Engineer: The target is Protein yippee-like, from campanulids: MEDKDLIRSRVYCCFKCRNVIALHDDIVNKYFLAGNEGRAFLISRLINIVEGPASDRHLTTGVHFVKDVFCSDCREYLGWKYKKVYQEWQKYKETKFAISKRKICKLVDAPNHL

The starting design is this minibinder: NEDLLDEDDTPEEKIILKFLILAKKKIAKYGGNITEKNMKKIEKKMMKKLKKMKKSKKVQKKFRKAYKYFVQ

Co-folded model of the target and the binder:
């Protein structure tokens, strides 16, 4: 396996447009459950995204102050960023992103129809 | 909720996800009023079930790690 293939296996992109969104090493928890969005990744850092306005949102474990997150290229909704968490035991979420698993894929698995 | 399982998941990951999904259902019944104490009680119930099903200590440790950071 060439080094390029190994690097591409550690990169995640927008499932629609192959825009690079995240690195594998920045995934904090791959077992994150995001309500109606289903499975998600909790991720510490993203690139090539745009953020919507922040607002309080009623989530499974209570109210959180979040911004929606979109792909910078195709504007596909990806998930949200935790801007403020009101309960101390949940503070690990602050600054992190909950990104739907079905909205991103490994670069090596991304479709070539762009 | 069966569609939350992925073909790429290992058998161990599928077990962990099934128990996390069960835990999430219990958490959701609190209507957003869940406390850290409630979370720990639910975790203990899930660990009891894992032990009763004779799941390995490796699976149990992996579940506890995932449980800490798994729910919106």
């Amino acid at each position: 396996m060439e080094d390029k293939d190994l690097i591409r296996s550690r990169v995640y992109c927008c499932f629609k447009c192959r825009n690079v969104i995240a690195l594998h090493d920045d995934i904090v928890n791959k077992y994150f459950l995001a309500g109606n969005e289903g499975r998600a990744f909790l991720i510490s850092r993203l690139i090539n995204i745009v953020e919507g306005p922040a607002s309080d949102r009623h989530l499974t474990t209570g109210v959180h102050f979040v911004k929606d997150v979109f792909c910078s290229d195709c504007r596909e909704y990806l998930g949200w960023k935790y801007k403020k968490v009101y309960q101390e035991w949940q503070k690990y979420k602050e600054t992190k992103f909950a990104i739907s698993k079905r909205k991103i894929c490994k670069l090596v698995d991304a479709p070539n129809h762009l | 909720n069966e569609d939350l399982l992925d073909e790429d998941d290992t058998p161990e990951e599928k077990i962990i996800l099934k128990f996390l999904i069960l835990a999430k259902k219990k958490i959701a019944k609190y209507g957003g009023n869940i406390t850290e104490k409630n979370m720990k009680k639910i975790e203990k119930k899930m660990m009891k079930k894992l032990k009763k099903m004779k799941k390995s200590k490796k699976v149990q440790k992996k579940f506890r790690k995932a449980y800490k950071y798994f729910v919106q």

Analyst: Every structure and binding outcome here comes from computation, with no experimental measurement behind it.

Engineer: How would you characterise the predicted outcome of K24H?

Analyst: Binding is predicted to improve, and this variant becomes the current lead. In the binder's first helix, K24 rests against the target's L33. Histidine keeps that contact and also reaches the target's T60, touching it and forming a hydrogen bond. A compact ring with polar nitrogens plausibly suits this mixed nonpolar and polar spot better than a flexible lysine. Elsewhere, the binder's Y69 loses some packing against the target's N29.

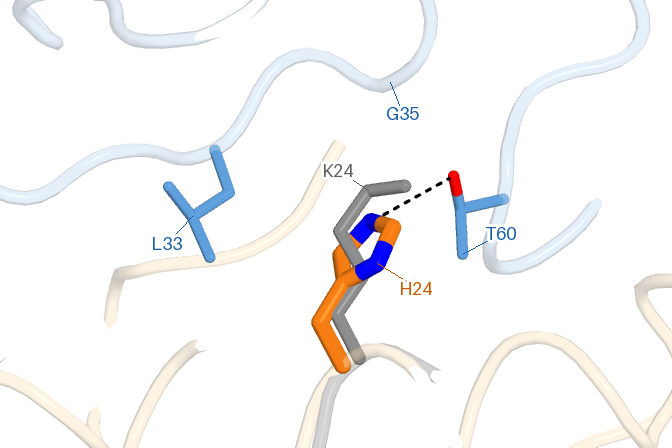
K24H beside the target's L33, G35 and T60, with the old side chain gray, the new one orange and target residues blue. In every panel, a dashed line is a polar contact in that particular model; the discussion ignores those that don't recur across predictions.

Engineer: Is Y69R a gain-of-affinity replacement?

Analyst: No, predicted affinity is about unchanged, so tyrosine stays. This residue in the third helix hydrogen-bonds through its backbone to the target's N29 and leans on the target's Y92. Arginine does both, which suggests that neither job needs an aromatic ring.

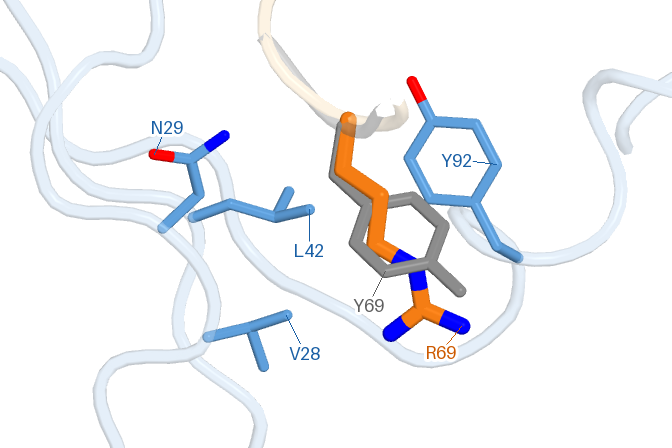
Y69R with the target's V28, N29, L42 and Y92.

Engineer: Where does M39Y land relative to the current lead?

Analyst: On par in the predictions, so it is not kept. The binder's M39, in the second helix, lies against the target's W89. Tyrosine meets the same tryptophan and finds no new partner, so pairing the rings brings no evident benefit.

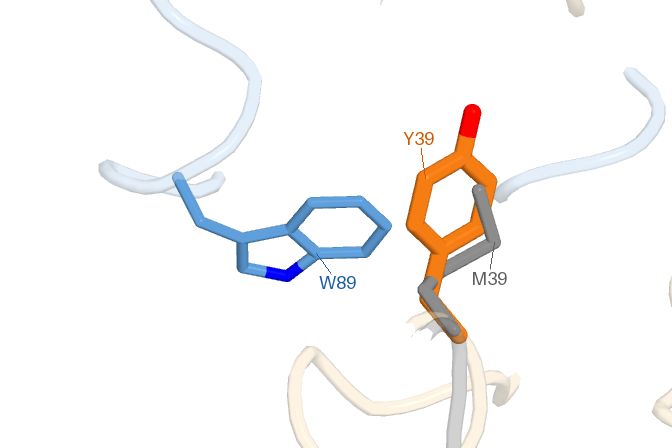
M39Y next to the target's W89.

Engineer: Would ordering F70M give me a better binder than I have now?

Analyst: No, it is predicted to be a worse binder, and phenylalanine stays. F70, in the binder's C-terminal tail, makes a backbone-to-backbone hydrogen bond with the target's strand residue L33 and also packs against it. Methionine preserves both, and the binder's Y69 even gains contact with the target's V28 and N29. The contacts alone don't explain the loss, though a flat, rigid ring may cover L33 better than a flexible chain.

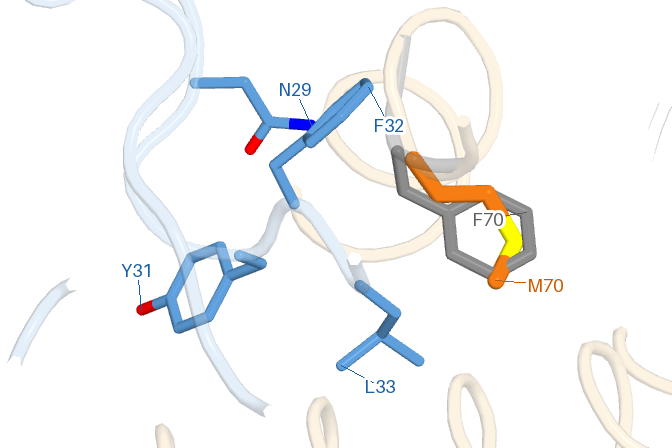
F70M with the target's N29, Y31, F32 and L33.

Engineer: Is Q72D favourable or unfavourable for binding?

Analyst: Favourable, by prediction, and it joins K24H in the current lead. The binder's last residue nestles among the target's F32, A34 and L59. Aspartate stays there, keeping the hydrogen bond to the target's T60 and its own backbone bonds to L33, T61 and K93. Being shorter, it gives up glutamine's packing against T60 and W80 and its bonds to the backbone of A34 and T60.

The gain therefore isn't a matter of added contacts. Perhaps the short side chain fits more easily, or its negative charge suits the neighbourhood of the target's K93, although no salt bridge appears.

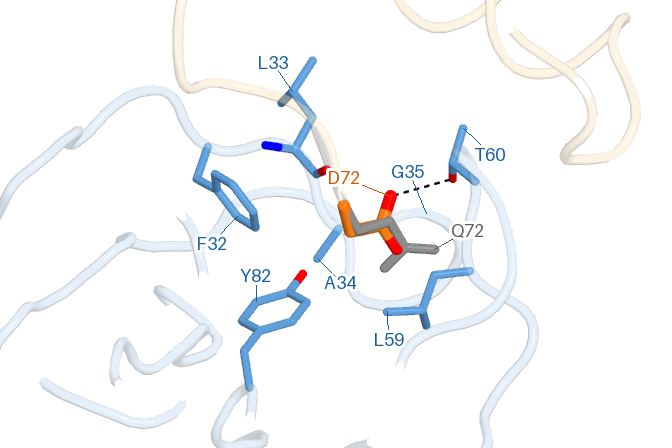
Q72D among the target's F32, L33, A34, G35, L59, T60 and Y82.

Engineer: With N38H, does the binder become less sticky toward the target?

Analyst: No, it is modelled as about equally sticky, and the lead stands. Neither asparagine nor histidine at this position in the binder's second helix makes lasting contact with the target, so the replacement has little to act on.

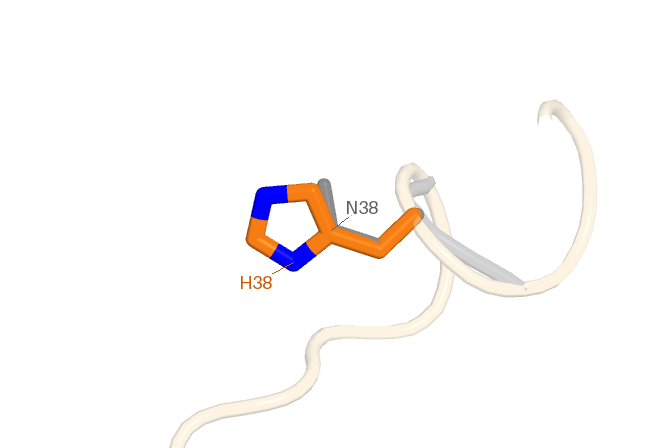
N38H on the binder, with no target residue near enough to be drawn.

Engineer: What is the binding outcome of E13W?

Analyst: Binding is predicted to be impaired, so glutamate stays. From the first helix, E13 forms a salt bridge with the target's K30, and both hydrogen-bonds to and packs against the target's Y31. Tryptophan still touches Y31 and reaches the target's R39, but the salt bridge and hydrogen bond disappear. Extra surface seems a poor trade for those polar interactions beside a positively charged patch.

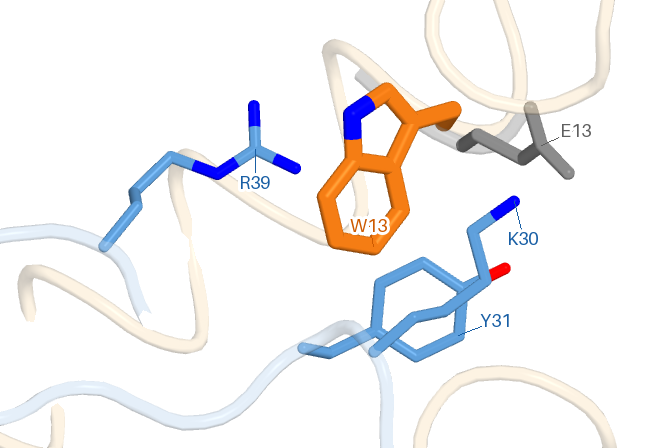
E13W with the target's K30, Y31 and R39.

Engineer: Does E36S gain any affinity?

Analyst: No, computed affinity stays about the same, and it is set aside. The binder's E36, in the second helix, sits against the target's W89 without a salt bridge. The much smaller serine keeps that contact, so glutamate's length and charge appear dispensable.

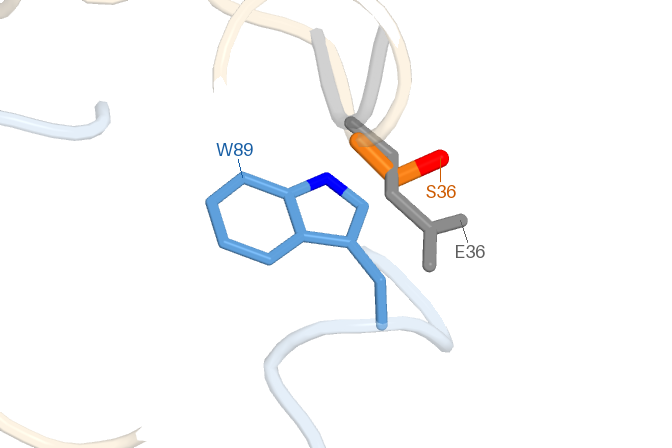
E36S beside the target's W89.

Engineer: How does Y69T compare with the current lead?

Analyst: It lands above it in the predictions, and is carried forward with K24H and Q72D. Threonine retains this third-helix position's backbone bond to the target's N29 and its contact with Y92, while its side chain adds a hydrogen bond to N29. That is the likely source of the gain: the hydroxyl sits close to the backbone, whereas tyrosine and arginine carry their polar groups far out, and neither makes this bond.

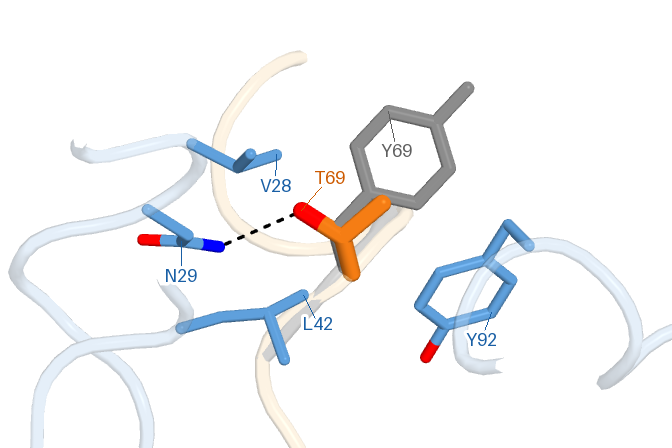
Y69T with the target's V28, N29, L42 and Y92.

Engineer: Would I get a better binder by ordering A66V?

Analyst: No, the prediction is an equivalent binder, so alanine remains. In the third helix, A66 bonds through its backbone to the target's N29 and touches Y31. Valine does the same, its extra bulk accommodated but reaching nothing new.

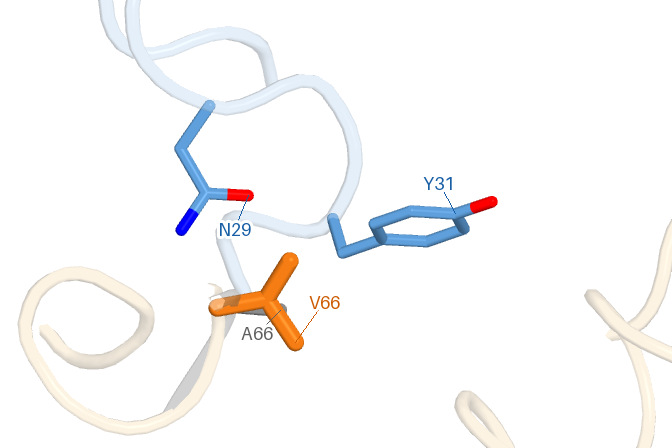
A66V near the target's N29 and Y31.

Engineer: Does E36K count as favourable or unfavourable?

Analyst: Neither; it looks neutral in the model and is not adopted. Lysine rests against the target's W89 just as glutamate does. With negative, uncharged and positive side chains all faring alike, this second-helix position seems indifferent to charge.

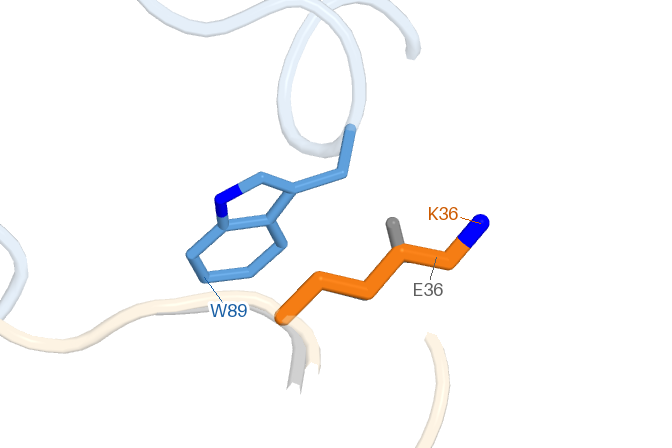
E36K beside the target's W89.

Engineer: Does I27F make the binder less sticky?

Analyst: Yes, it is predicted to be far less sticky, and isoleucine stays. I27, in the first helix, only grazes the target's T60 and T61, and phenylalanine grazes T60 alone. Elsewhere, the binder's A66 loses contact with the target's Y31, while its D72 gains hydrogen bonds to the backbone of the target's G35 and T60.

Those shifts don't readily explain so large a drop. One possibility is that the bulky ring disturbs the binder's own packing, and with it the placement of the tail.

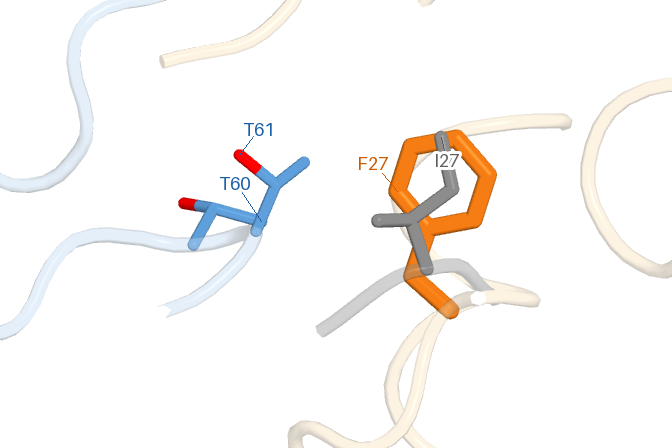
I27F near the target's T60 and T61.

Engineer: How would you describe the outcome of L5P?

Analyst: Predicted binding is essentially unchanged, so the lead keeps leucine. In the binder's N-terminal loop, either residue just brushes the target's R39. With proline, which restricts the backbone, the neighbouring L4 loses its backbone hydrogen bond to R39, while the binder's D72 gains a bond to the backbone of the target's G35. These changes may be minor, or may cancel.

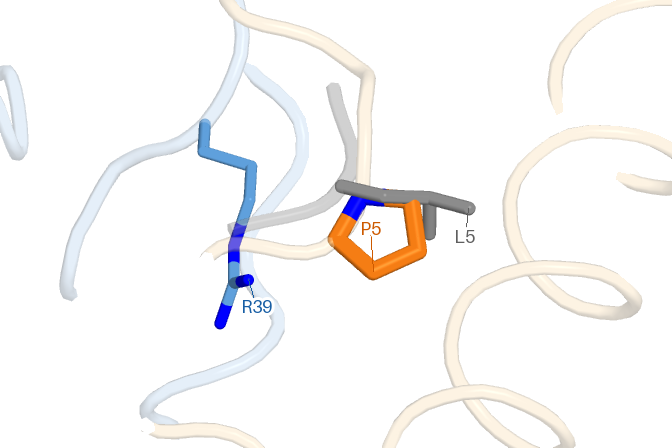
L5P near the target's R39.

Engineer: Is F70L a replacement that raises affinity?

Analyst: No, it reduces predicted affinity and is dropped. Leucine maintains the tail's backbone pairing and packing with the target's L33. The binder's D72 picks up contact with the target's W80 and a bond to the T60 backbone, while the binder's I16 loses contact with the target's Y31. Again the contacts give no clear cause, but since methionine and leucine both fall short, the aromatic ring probably supplies something that greasiness alone does not.

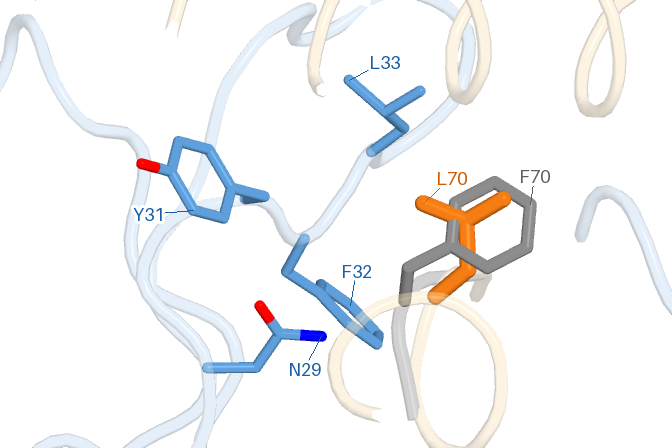
F70L with the target's N29, Y31, F32 and L33.

Engineer: Where does I34V fall against the current lead?

Analyst: Level with it, as computed, so isoleucine remains. The binder's I34, in the loop before the second helix, touches the target's T61 and W89. Valine, similarly branched and a carbon smaller, still reaches both, so that carbon apparently adds little.

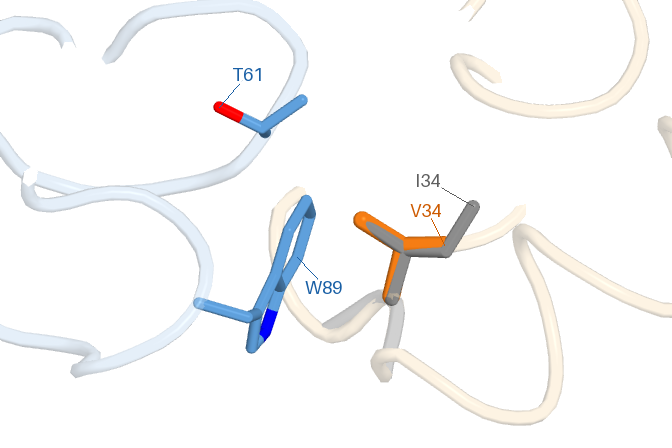
I34V with the target's T61 and W89.

Engineer: If I order G32N, do I get a better binder?

Analyst: No, an equivalent one is expected, and glycine stays. The binder's G32, in that same loop, only skims the target's T60, T61 and G62. Asparagine settles against G62 and hydrogen-bonds to the backbone of the target's V63, and the binder's I34 gains a backbone bond to the target's Q87. Why these bring no gain is unclear, though exposed hydrogen bonds often do little more than replace bonds to water.

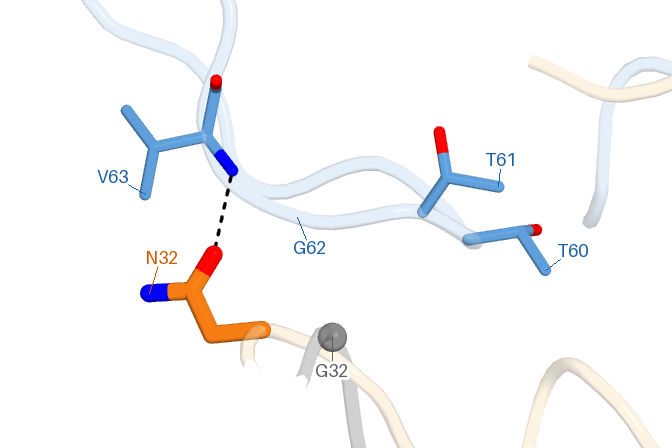
G32N with the target's T60, T61, G62 and V63.

Engineer: Is L17M favourable or unfavourable?

Analyst: Neither; the prediction is neutral, and leucine is retained. L17, in the first helix, lies against the target's Y31 and R39. Methionine keeps both and extends to L33. The binder's D72 gains a bond to the backbone of the target's T60, and the binder's I16 loses contact with Y31. A different nonpolar side chain of similar size seems to serve equally well.

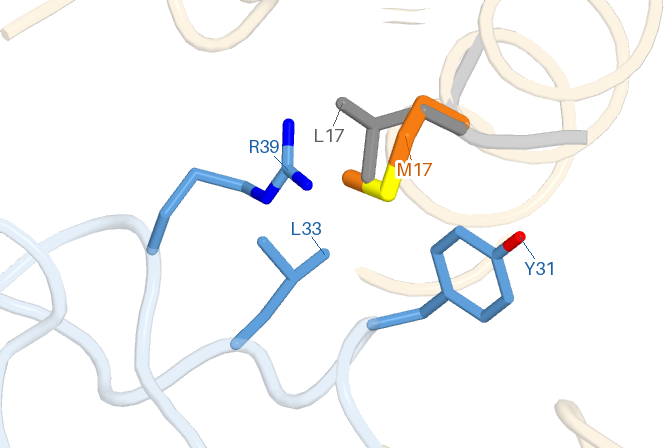
L17M with the target's Y31, L33 and R39.

Engineer: With L17K, does the binder lose stickiness?

Analyst: No, it is predicted to be about as sticky, and the lead is unchanged. Lysine still touches the target's Y31, but loses leucine's packing against R39 and puts a positive charge near the target's R39 and K101. The binder's N-terminal loop also rearranges: L4 lets go of the target's G38 and R39, while L5 settles against its Y12, F41 and K101. That new packing may offset the expected repulsion, so this need not mean the charge is harmless.

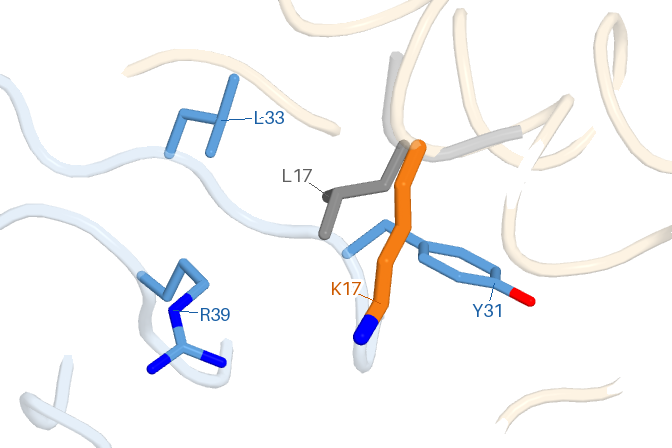
L17K with the target's Y31, L33 and R39.

Engineer: Which design is best overall?

Analyst: The one carrying K24H/Y69T/Q72D. It is predicted to bind far better than the starting design, with a confidently modelled interface. Its sequence is: NEDLLDEDDTPEEKIILKFLILAHKKIAKYGGNITEKNMKKIEKKMMKKLKKMKKSKKVQKKFRKAYKTFVD

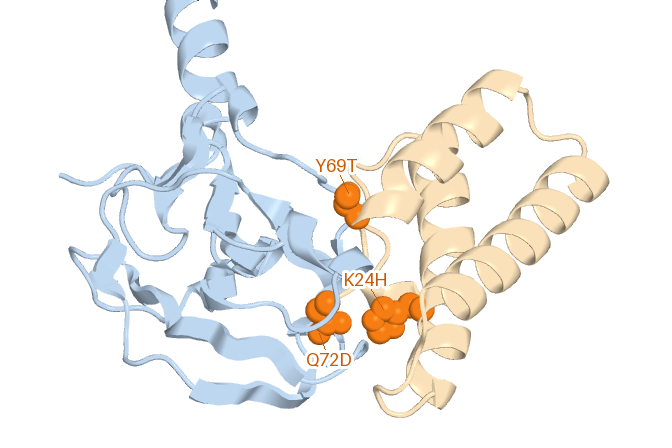
The whole final complex, with the target pale blue, the binder pale orange and the side chains that differ from the start shown as orange spheres.

Engineer: What does this target want from a binder?

Analyst: The predictions favour a tail that pairs its backbone with the target's strand at L33, supported by compact polar side chains. On the binder, that means threonine at 69 to hydrogen-bond with the target's N29, phenylalanine at 70 against L33, and aspartate at 72 bonding to T60. Histidine at 24 engages L33 and T60 from the first helix.

They also favour keeping the binder's E13 paired with the target's K30, while its I16, L17 and L20 cover the target's Y31. The binder's D6 and D9 form salt bridges with the target's K101 and R39, though no variant tests them. Binder positions 34, 36 and 39, around the target's W89, tolerate the replacements tried without gaining from them, as do 5, 17, 32, 38 and 66.

The changes to avoid, by these predictions, are trading the ring at 70 for an aliphatic chain, swapping the acid at 13 for tryptophan and, above all, putting phenylalanine at 27, even though that position hardly meets the target.